Biochemist: The target is a DUF995 domain-containing protein from Variovorax, with this sequence: MQVRIFCSMFFSAMALFPPIAHVTAAEERVYLGKAEIESVLIDKGIESRNRSTGMVSHWIFRPDGRVEFANKSGPGSASGTWVVQTDGLMCVTMLTRTGCRYWFRQGSTLANALGKEPDSPLVAEIAFE

The starting design is a 63-residue minibinder: NELEELIEVALNVFDQASGDGDDHPGHPPSSISEEEQQEELKKYVKENKEYLEKLLKKAKEAQ

Co-folded model of the target and the binder:
Amino acid sequence: MQVRIFCSMFFSAMALFPPIAHVTAAEERVYLGKAEIESVLIDKGIESRNRSTGMVSHWIFRPDGRVEFANKSGPGSASGTWVVQTDGLMCVTMLTRTGCRYWFRQGSTLANALGKEPDSPLVAEIAFE
Amino acid sequence: NELEELIEVALNVFDQASGDGDDHPGHPPSSISEEEQQEELKKYVKENKEYLEKLLKKAKEAQ
Repeated sequence: MQVRIFCSMFFSAMALFPPIAHVTAAEERVYLGKAEIESVLIDKGIESRNRSTGMVSHWIFRPDGRVEFANKSGPGSASGTWVVQTDGLMCVTMLTRTGCRYWFRQGSTLANALGKEPDSPLVAEIAFE
Repeated sequence: NELEELIEVALNVFDQASGDGDDHPGHPPSSISEEEQQEELKKYVKENKEYLEKLLKKAKEAQ
């Protein structure tokens, strides 16, 4: 009887902390450097979903610095150029606009943000095709 | 003037897909000239005119 009471008390305390703390700690953003960005993106078809608007687009980044874009929430396609700086800032120039993002993993999710801070505004979530 | 409105709608489509275009002014220049980029933009607007007109109409109705 006393052994079971002892086990009950430990189970109650453990249930309050372990599941939430471990999951929360494992989901911090891990920002990618230049080499890792190039390794995961070059010649891969990706879908990008803008968090704010829900717009979906398709992208392929080529090793020669060209990028191909297709709207998936509507018609149209375009091409442009890209470069990634040594600190991991990836910039895309297309249709007279240049947009720059830092890329990160959060759990199994690839995404990008306006800055490199843990709370930098998330812009888009990425899926591989 | 309608062309200018359609150009702005097209740029918004790209901004929604890729994000704010001017956040990092220190980035290296593109290998495509500004003139070539402008021609590509005009081509995109011409090729997608009906779609962009639909988006413009929706945007005006939401005002």

Where does it sit?

Structural biologist: Across the target's strands and adjoining loops, using two helices and the loop between them. All structures and effects here are computational predictions, not assay results.

Biochemist: Should I prioritize G19A when choosing binders to make?

Structural biologist: No particular reason; predicted binding is unchanged. In the binder's loop, glycine grazes target R101 and V123, and alanine only brushes G99 and R101. The start remains our baseline, the design to beat.

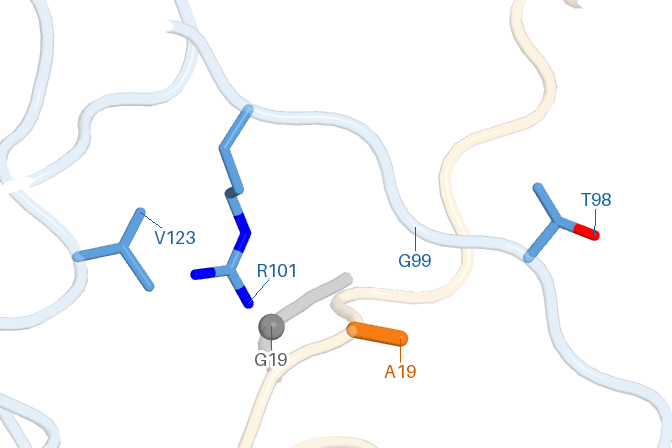
G19A near target T98, G99, R101 and V123, with the old side chain gray, the new orange and target residues blue. These views use one predicted model apiece and draw its polar contacts as dashes; the text goes by what most predictions agree on, which may be fewer bonds.

Biochemist: After F14Y, does it bind more or less avidly?

Structural biologist: Neither, as modelled. On helix 1, phenylalanine rests against target M94 and R97. Tyrosine adds target W59, L95 and a hydrogen bond to the V92 backbone, but these bring no evident benefit, so the baseline stays.

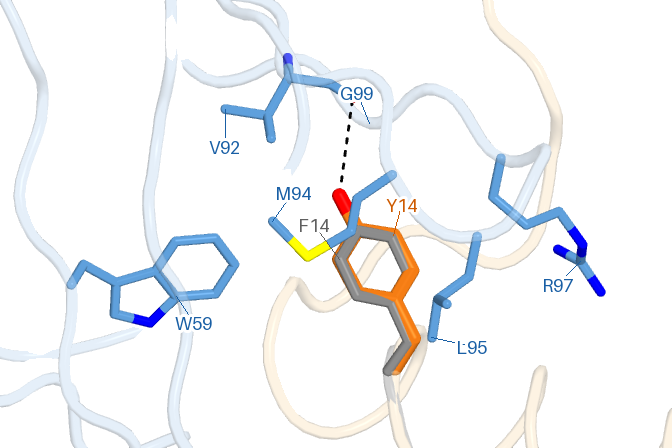
F14Y among target W59, V92, M94, L95 and R97.

Biochemist: Does D15W/G21N bind more tightly than the baseline?

Structural biologist: No, computed binding is essentially unchanged. Tryptophan trades helix 1's salt bridge with target R97 for packing along R97, T98 and G99, while the loop asparagine skims the surface. The pose shifts and binder E8 pairs with target R97, perhaps compensating. Neither replacement is kept.

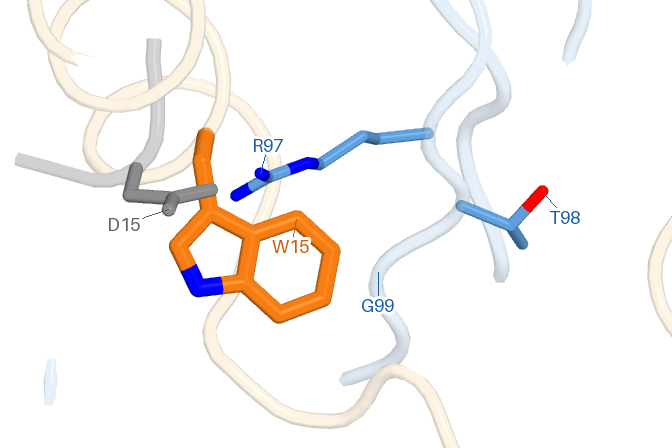
D15W beside target R97, T98 and G99.

Biochemist: Your verdict on D20M: tighter, looser or the same?

Structural biologist: Far tighter, by prediction. The loop aspartate hardly reaches target G99 and C100, whereas methionine lies against V92, R97, T98 and G99. A flexible, nonpolar side chain probably suits this partly hydrophobic patch better than a carboxylate, which is costly to bury. This candidate becomes the baseline.

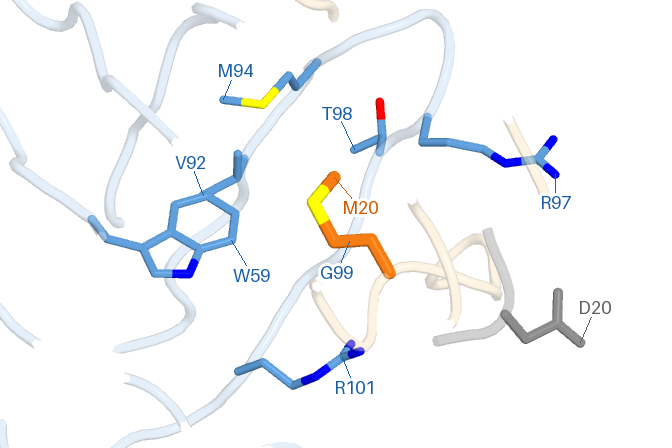
D20M near target V92, R97, T98 and G99, with the old binder overlaid on the new pose.

Biochemist: Does F14S/D15W weaken or strengthen binding?

Structural biologist: It weakens predicted binding sharply. In the baseline, binder F14 nestles among target F69, M94, L95 and R97, and binder D15 pairs with that arginine. The candidate cannot be placed reliably, so its contacts are unknown, and neither replacement takes the blame alone.

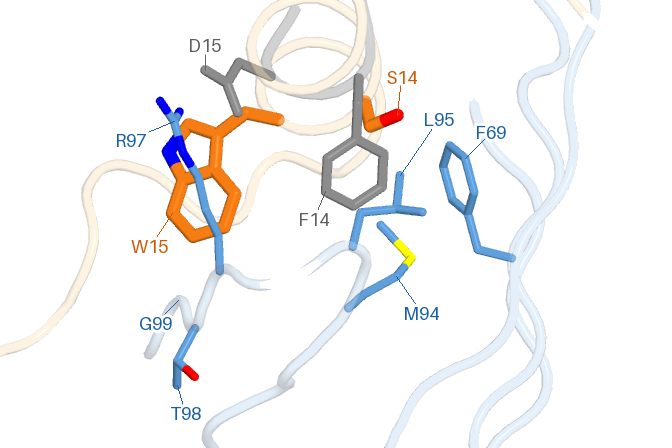
F14S/D15W with target F69, M94, L95 and R97.

Biochemist: Should I7K go into affinity maturation?

Structural biologist: Yes; it is expected to boost binding. Neither isoleucine nor lysine at this helix 1 position touches the target consistently, so contacts don't explain the gain. The baseline is now I7K/D20M.

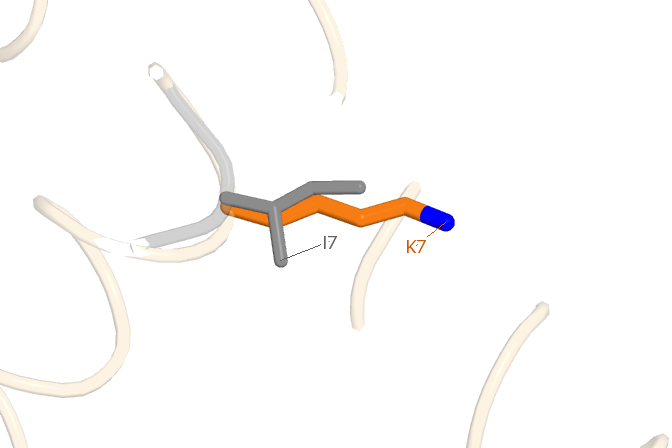
I7K, with no target residue close enough to draw.

Biochemist: Does L11F/S30T deserve priority?

Structural biologist: No; predicted binding falls. On helix 1, leucine contacts target L95 and R97, but phenylalanine keeps only R97, and binder D15 loses its salt bridge. In the loop, threonine preserves serine's hydrogen bond to target T81 and contact with T93. The bulkier ring may be responsible, though it isn't tried alone.

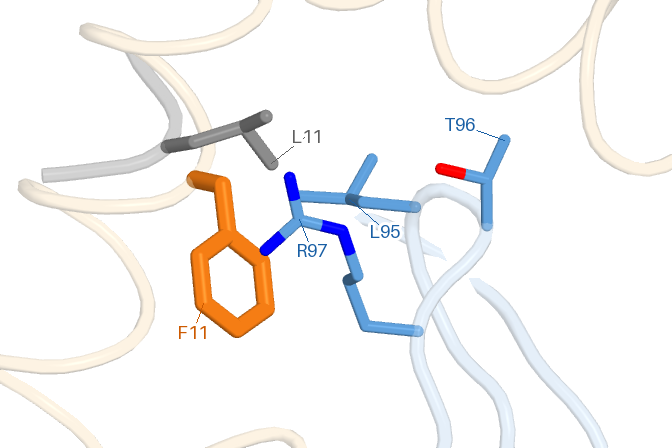
L11F beside target L95, T96 and R97.

Biochemist: After Q16K, is binding more or less avid?

Structural biologist: Apparently neither, in the prediction. Both helix 1 residues lean on target T53 and hydrogen-bond to N50 and T53 through their own backbone, which may make the side chain secondary. Binder Q16 stays.

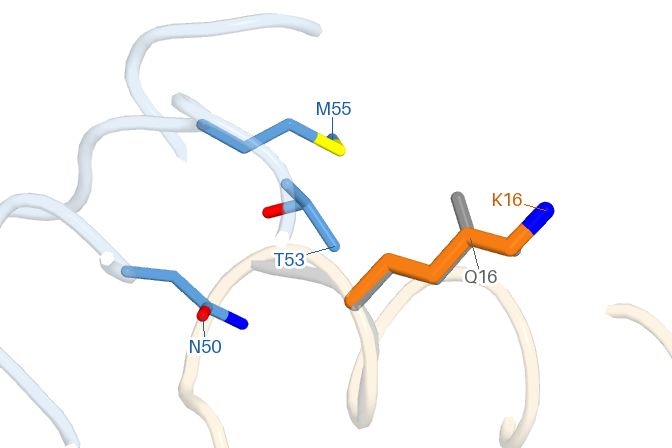
Q16K near target N50, T53 and M55.

Biochemist: Does M20K/H24G bind more tightly than the baseline?

Structural biologist: No; modelled binding is far weaker. Lysine gives up methionine's packing around target V92 and only grazes R101, while glycine loses histidine's contact with target C100. Charge probably suits methionine's patch poorly, but the two loop replacements can't be separated.

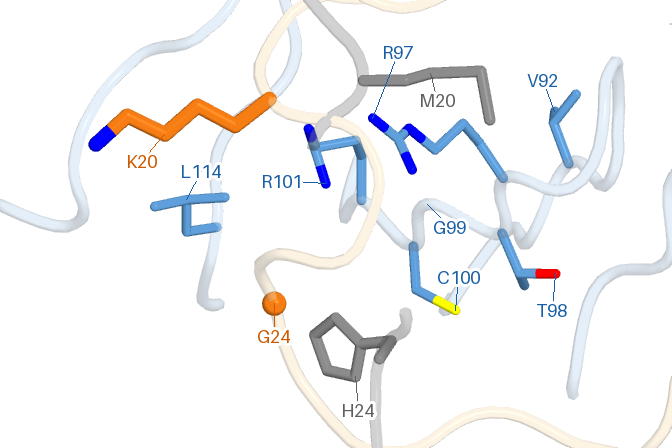
M20K/H24G with target V92, R97, C100 and R101.

Biochemist: And G19L: tighter, looser or the same?

Structural biologist: Much looser, as computed. Leucine keeps glycine's backbone hydrogen bond to target R101 and adds contacts with S48, W59 and W103, so the contacts don't account for the drop. Since alanine is tolerated in the starting design, a larger side chain may strain the loop.

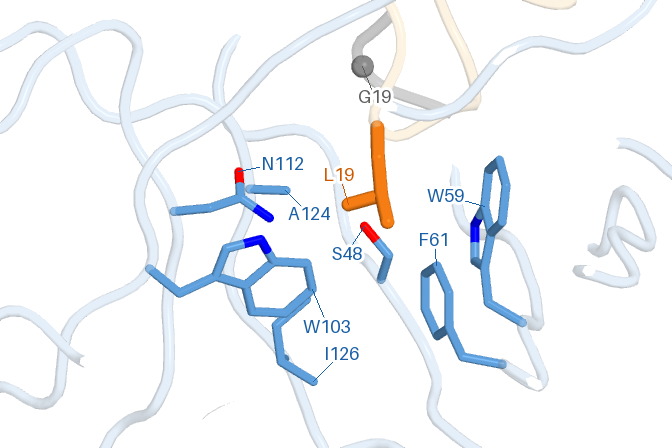
G19L near target S48, W59 and W103, with the old binder overlaid on the new pose.

Biochemist: Does P28I weaken or strengthen binding?

Structural biologist: Neither; the prediction holds steady. The loop proline meets target V83 and C91, while isoleucine meets C91, T98 and C100. It looks like an even trade, and proline stays.

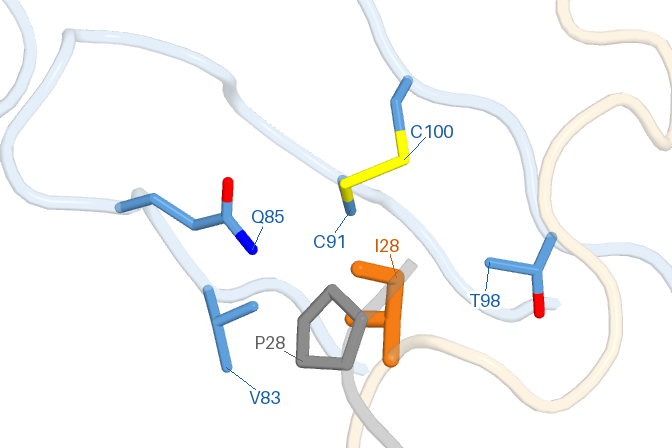
P28I among target V83, C91, T98 and C100.

Biochemist: Should A17L go into the maturation round?

Structural biologist: Optional; computed binding seems unaffected. On helix 1, alanine touches target F69 and hydrogen-bonds through its backbone to S57. Leucine spreads across target M55, V56, S57, F69 and N71, yet the wider contact earns it no place in the baseline.

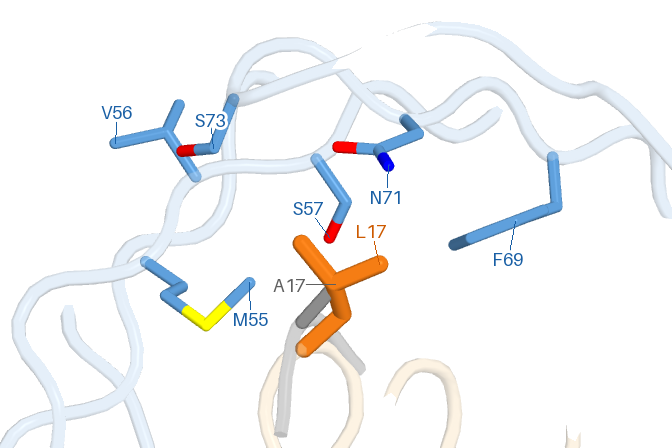
A17L against target M55, V56, S57, F69 and N71.

Biochemist: Should I prioritize E40V?

Structural biologist: No; binding is predicted to fall. Both residues only skim target S79 and L95, though nearby binder Q38 loses contact with target T96. Valine is a poorer helix former than glutamate, so it may unsettle helix 2.

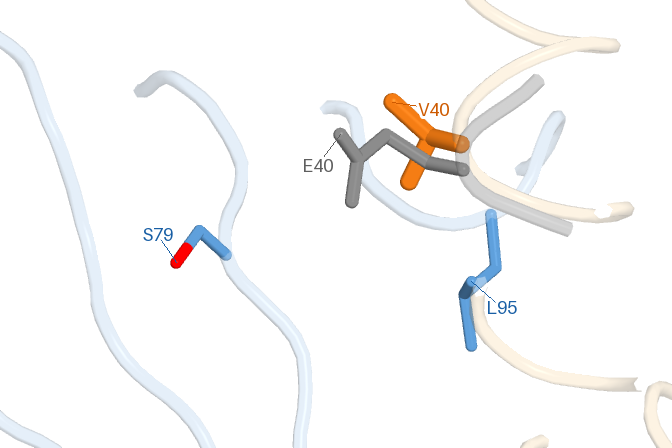
E40V near target S79 and L95.

Biochemist: With Q16N, does it bind more or less avidly?

Structural biologist: Modelled binding looks unchanged. Asparagine keeps the backbone hydrogen bonds to target N50 and T53 and adds contact with M55. As with lysine, the backbone seems to be what counts, and the baseline stands.

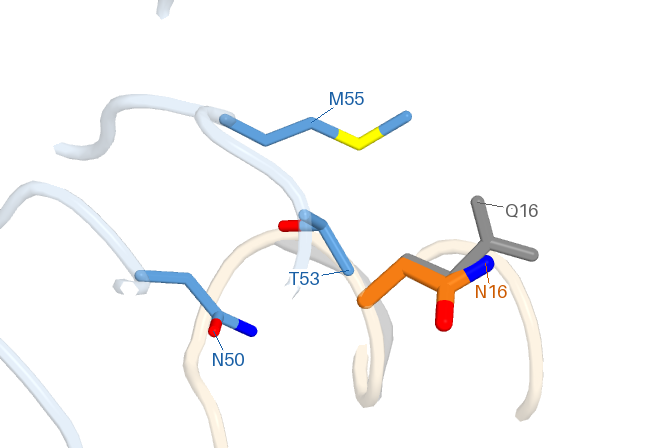
Q16N beside target N50, T53 and M55.

Biochemist: Is Q37M/N48D tighter than the baseline?

Structural biologist: No; it is predicted to be weaker. On helix 2, methionine keeps glutamine's contact with target T96 but loses T93. Aspartate rests on target P75 without asparagine's hydrogen bond to the G76 backbone. Either loss could matter.

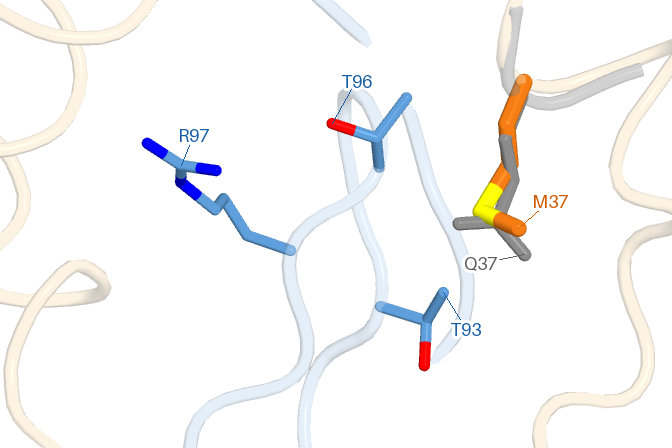
Q37M near target T93, T96 and R97.

Biochemist: What's the verdict on F14I?

Structural biologist: Looser, by prediction. Isoleucine retains target F69, M94 and L95 but not R97. Hydrophobicity alone seems insufficient; a broad aromatic ring probably fills this space better.

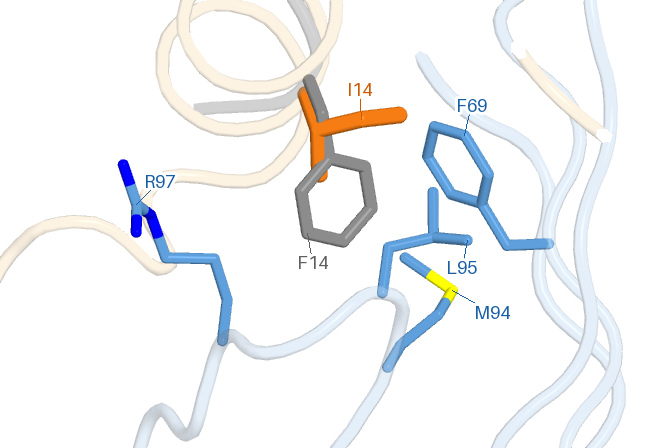
F14I among target F69, M94, L95 and R97.

Biochemist: Does D15W alone weaken or strengthen binding?

Structural biologist: It weakens computed binding. The salt bridge to target R97 goes, and tryptophan merely brushes N50 and R97. In the earlier D15W/G21N candidate, the ring packs more fully and binder E8 supplies a substitute bridge, which may explain the difference.

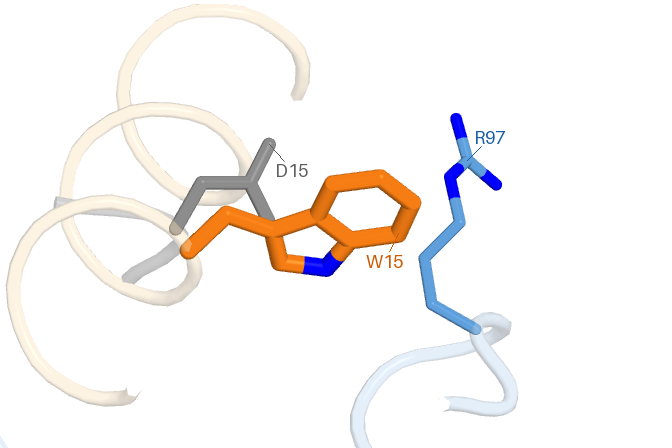
D15W beside target R97.

Biochemist: Should F14Y/H24Y go into affinity maturation?

Structural biologist: Yes; predicted binding improves. Binder Y14 gains target W59 and loses R97, keeping F69, M94 and L95. Binder Y24 retains histidine's contact with target C100, adds L89, and hydrogen-bonds to the backbones of T98 and L114. F14Y alone is neutral in the starting design, which hints at H24Y, but the background differs, so credit stays with the pair. Both are kept.

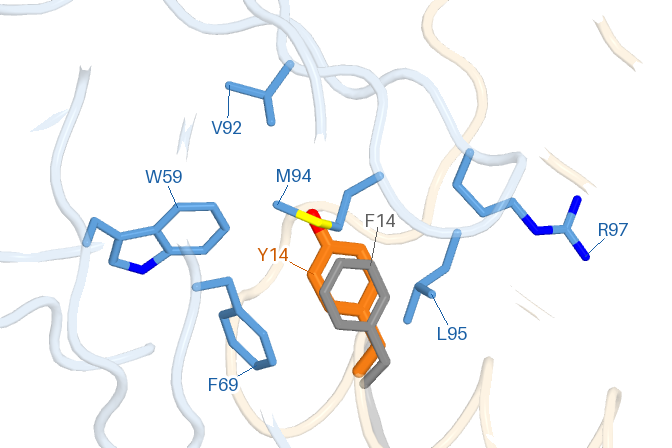
F14Y among target W59, F69, M94 and L95.

Biochemist: Which candidate is best overall?

Structural biologist: I7K/F14Y/D20M/H24Y, with a confidently modelled interface and far better predicted binding than the start: NELEELKEVALNVYDQASGMGDDYPGHPPSSISEEEQQEELKKYVKENKEYLEKLLKKAKEAQ

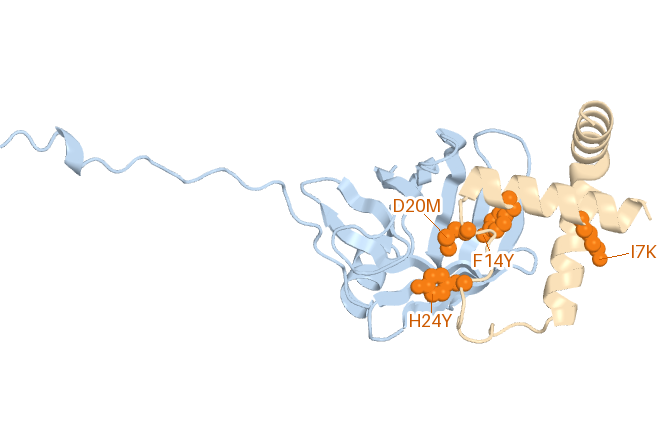
The final complex, with the target pale blue, the binder pale orange and side chains differing from the start as orange spheres.

Biochemist: So what does this target want from a binder?

Structural biologist: The predictions favor an aromatic ring at binder position 14, against target F69, M94 and L95, and nonpolar methionine at binder 20, against target V92 and G99. Alongside binder Y14, they favor tyrosine at 24, reaching target L89, C100 and L114. They also prefer a small residue at binder 19 and, for unclear reasons, lysine at 7.

An acidic partner for target R97 seems useful: binder D15 in earlier baselines, D23 in the final design. Binder positions 16, 17 and 28 tolerate the replacements tried.

The predictions argue against charge at binder 20, bulk at 19, losing the ring at 14 and valine at 40, as well as the pairs L11F/S30T and Q37M/N48D. Extra contacts alone don't ensure better predicted binding.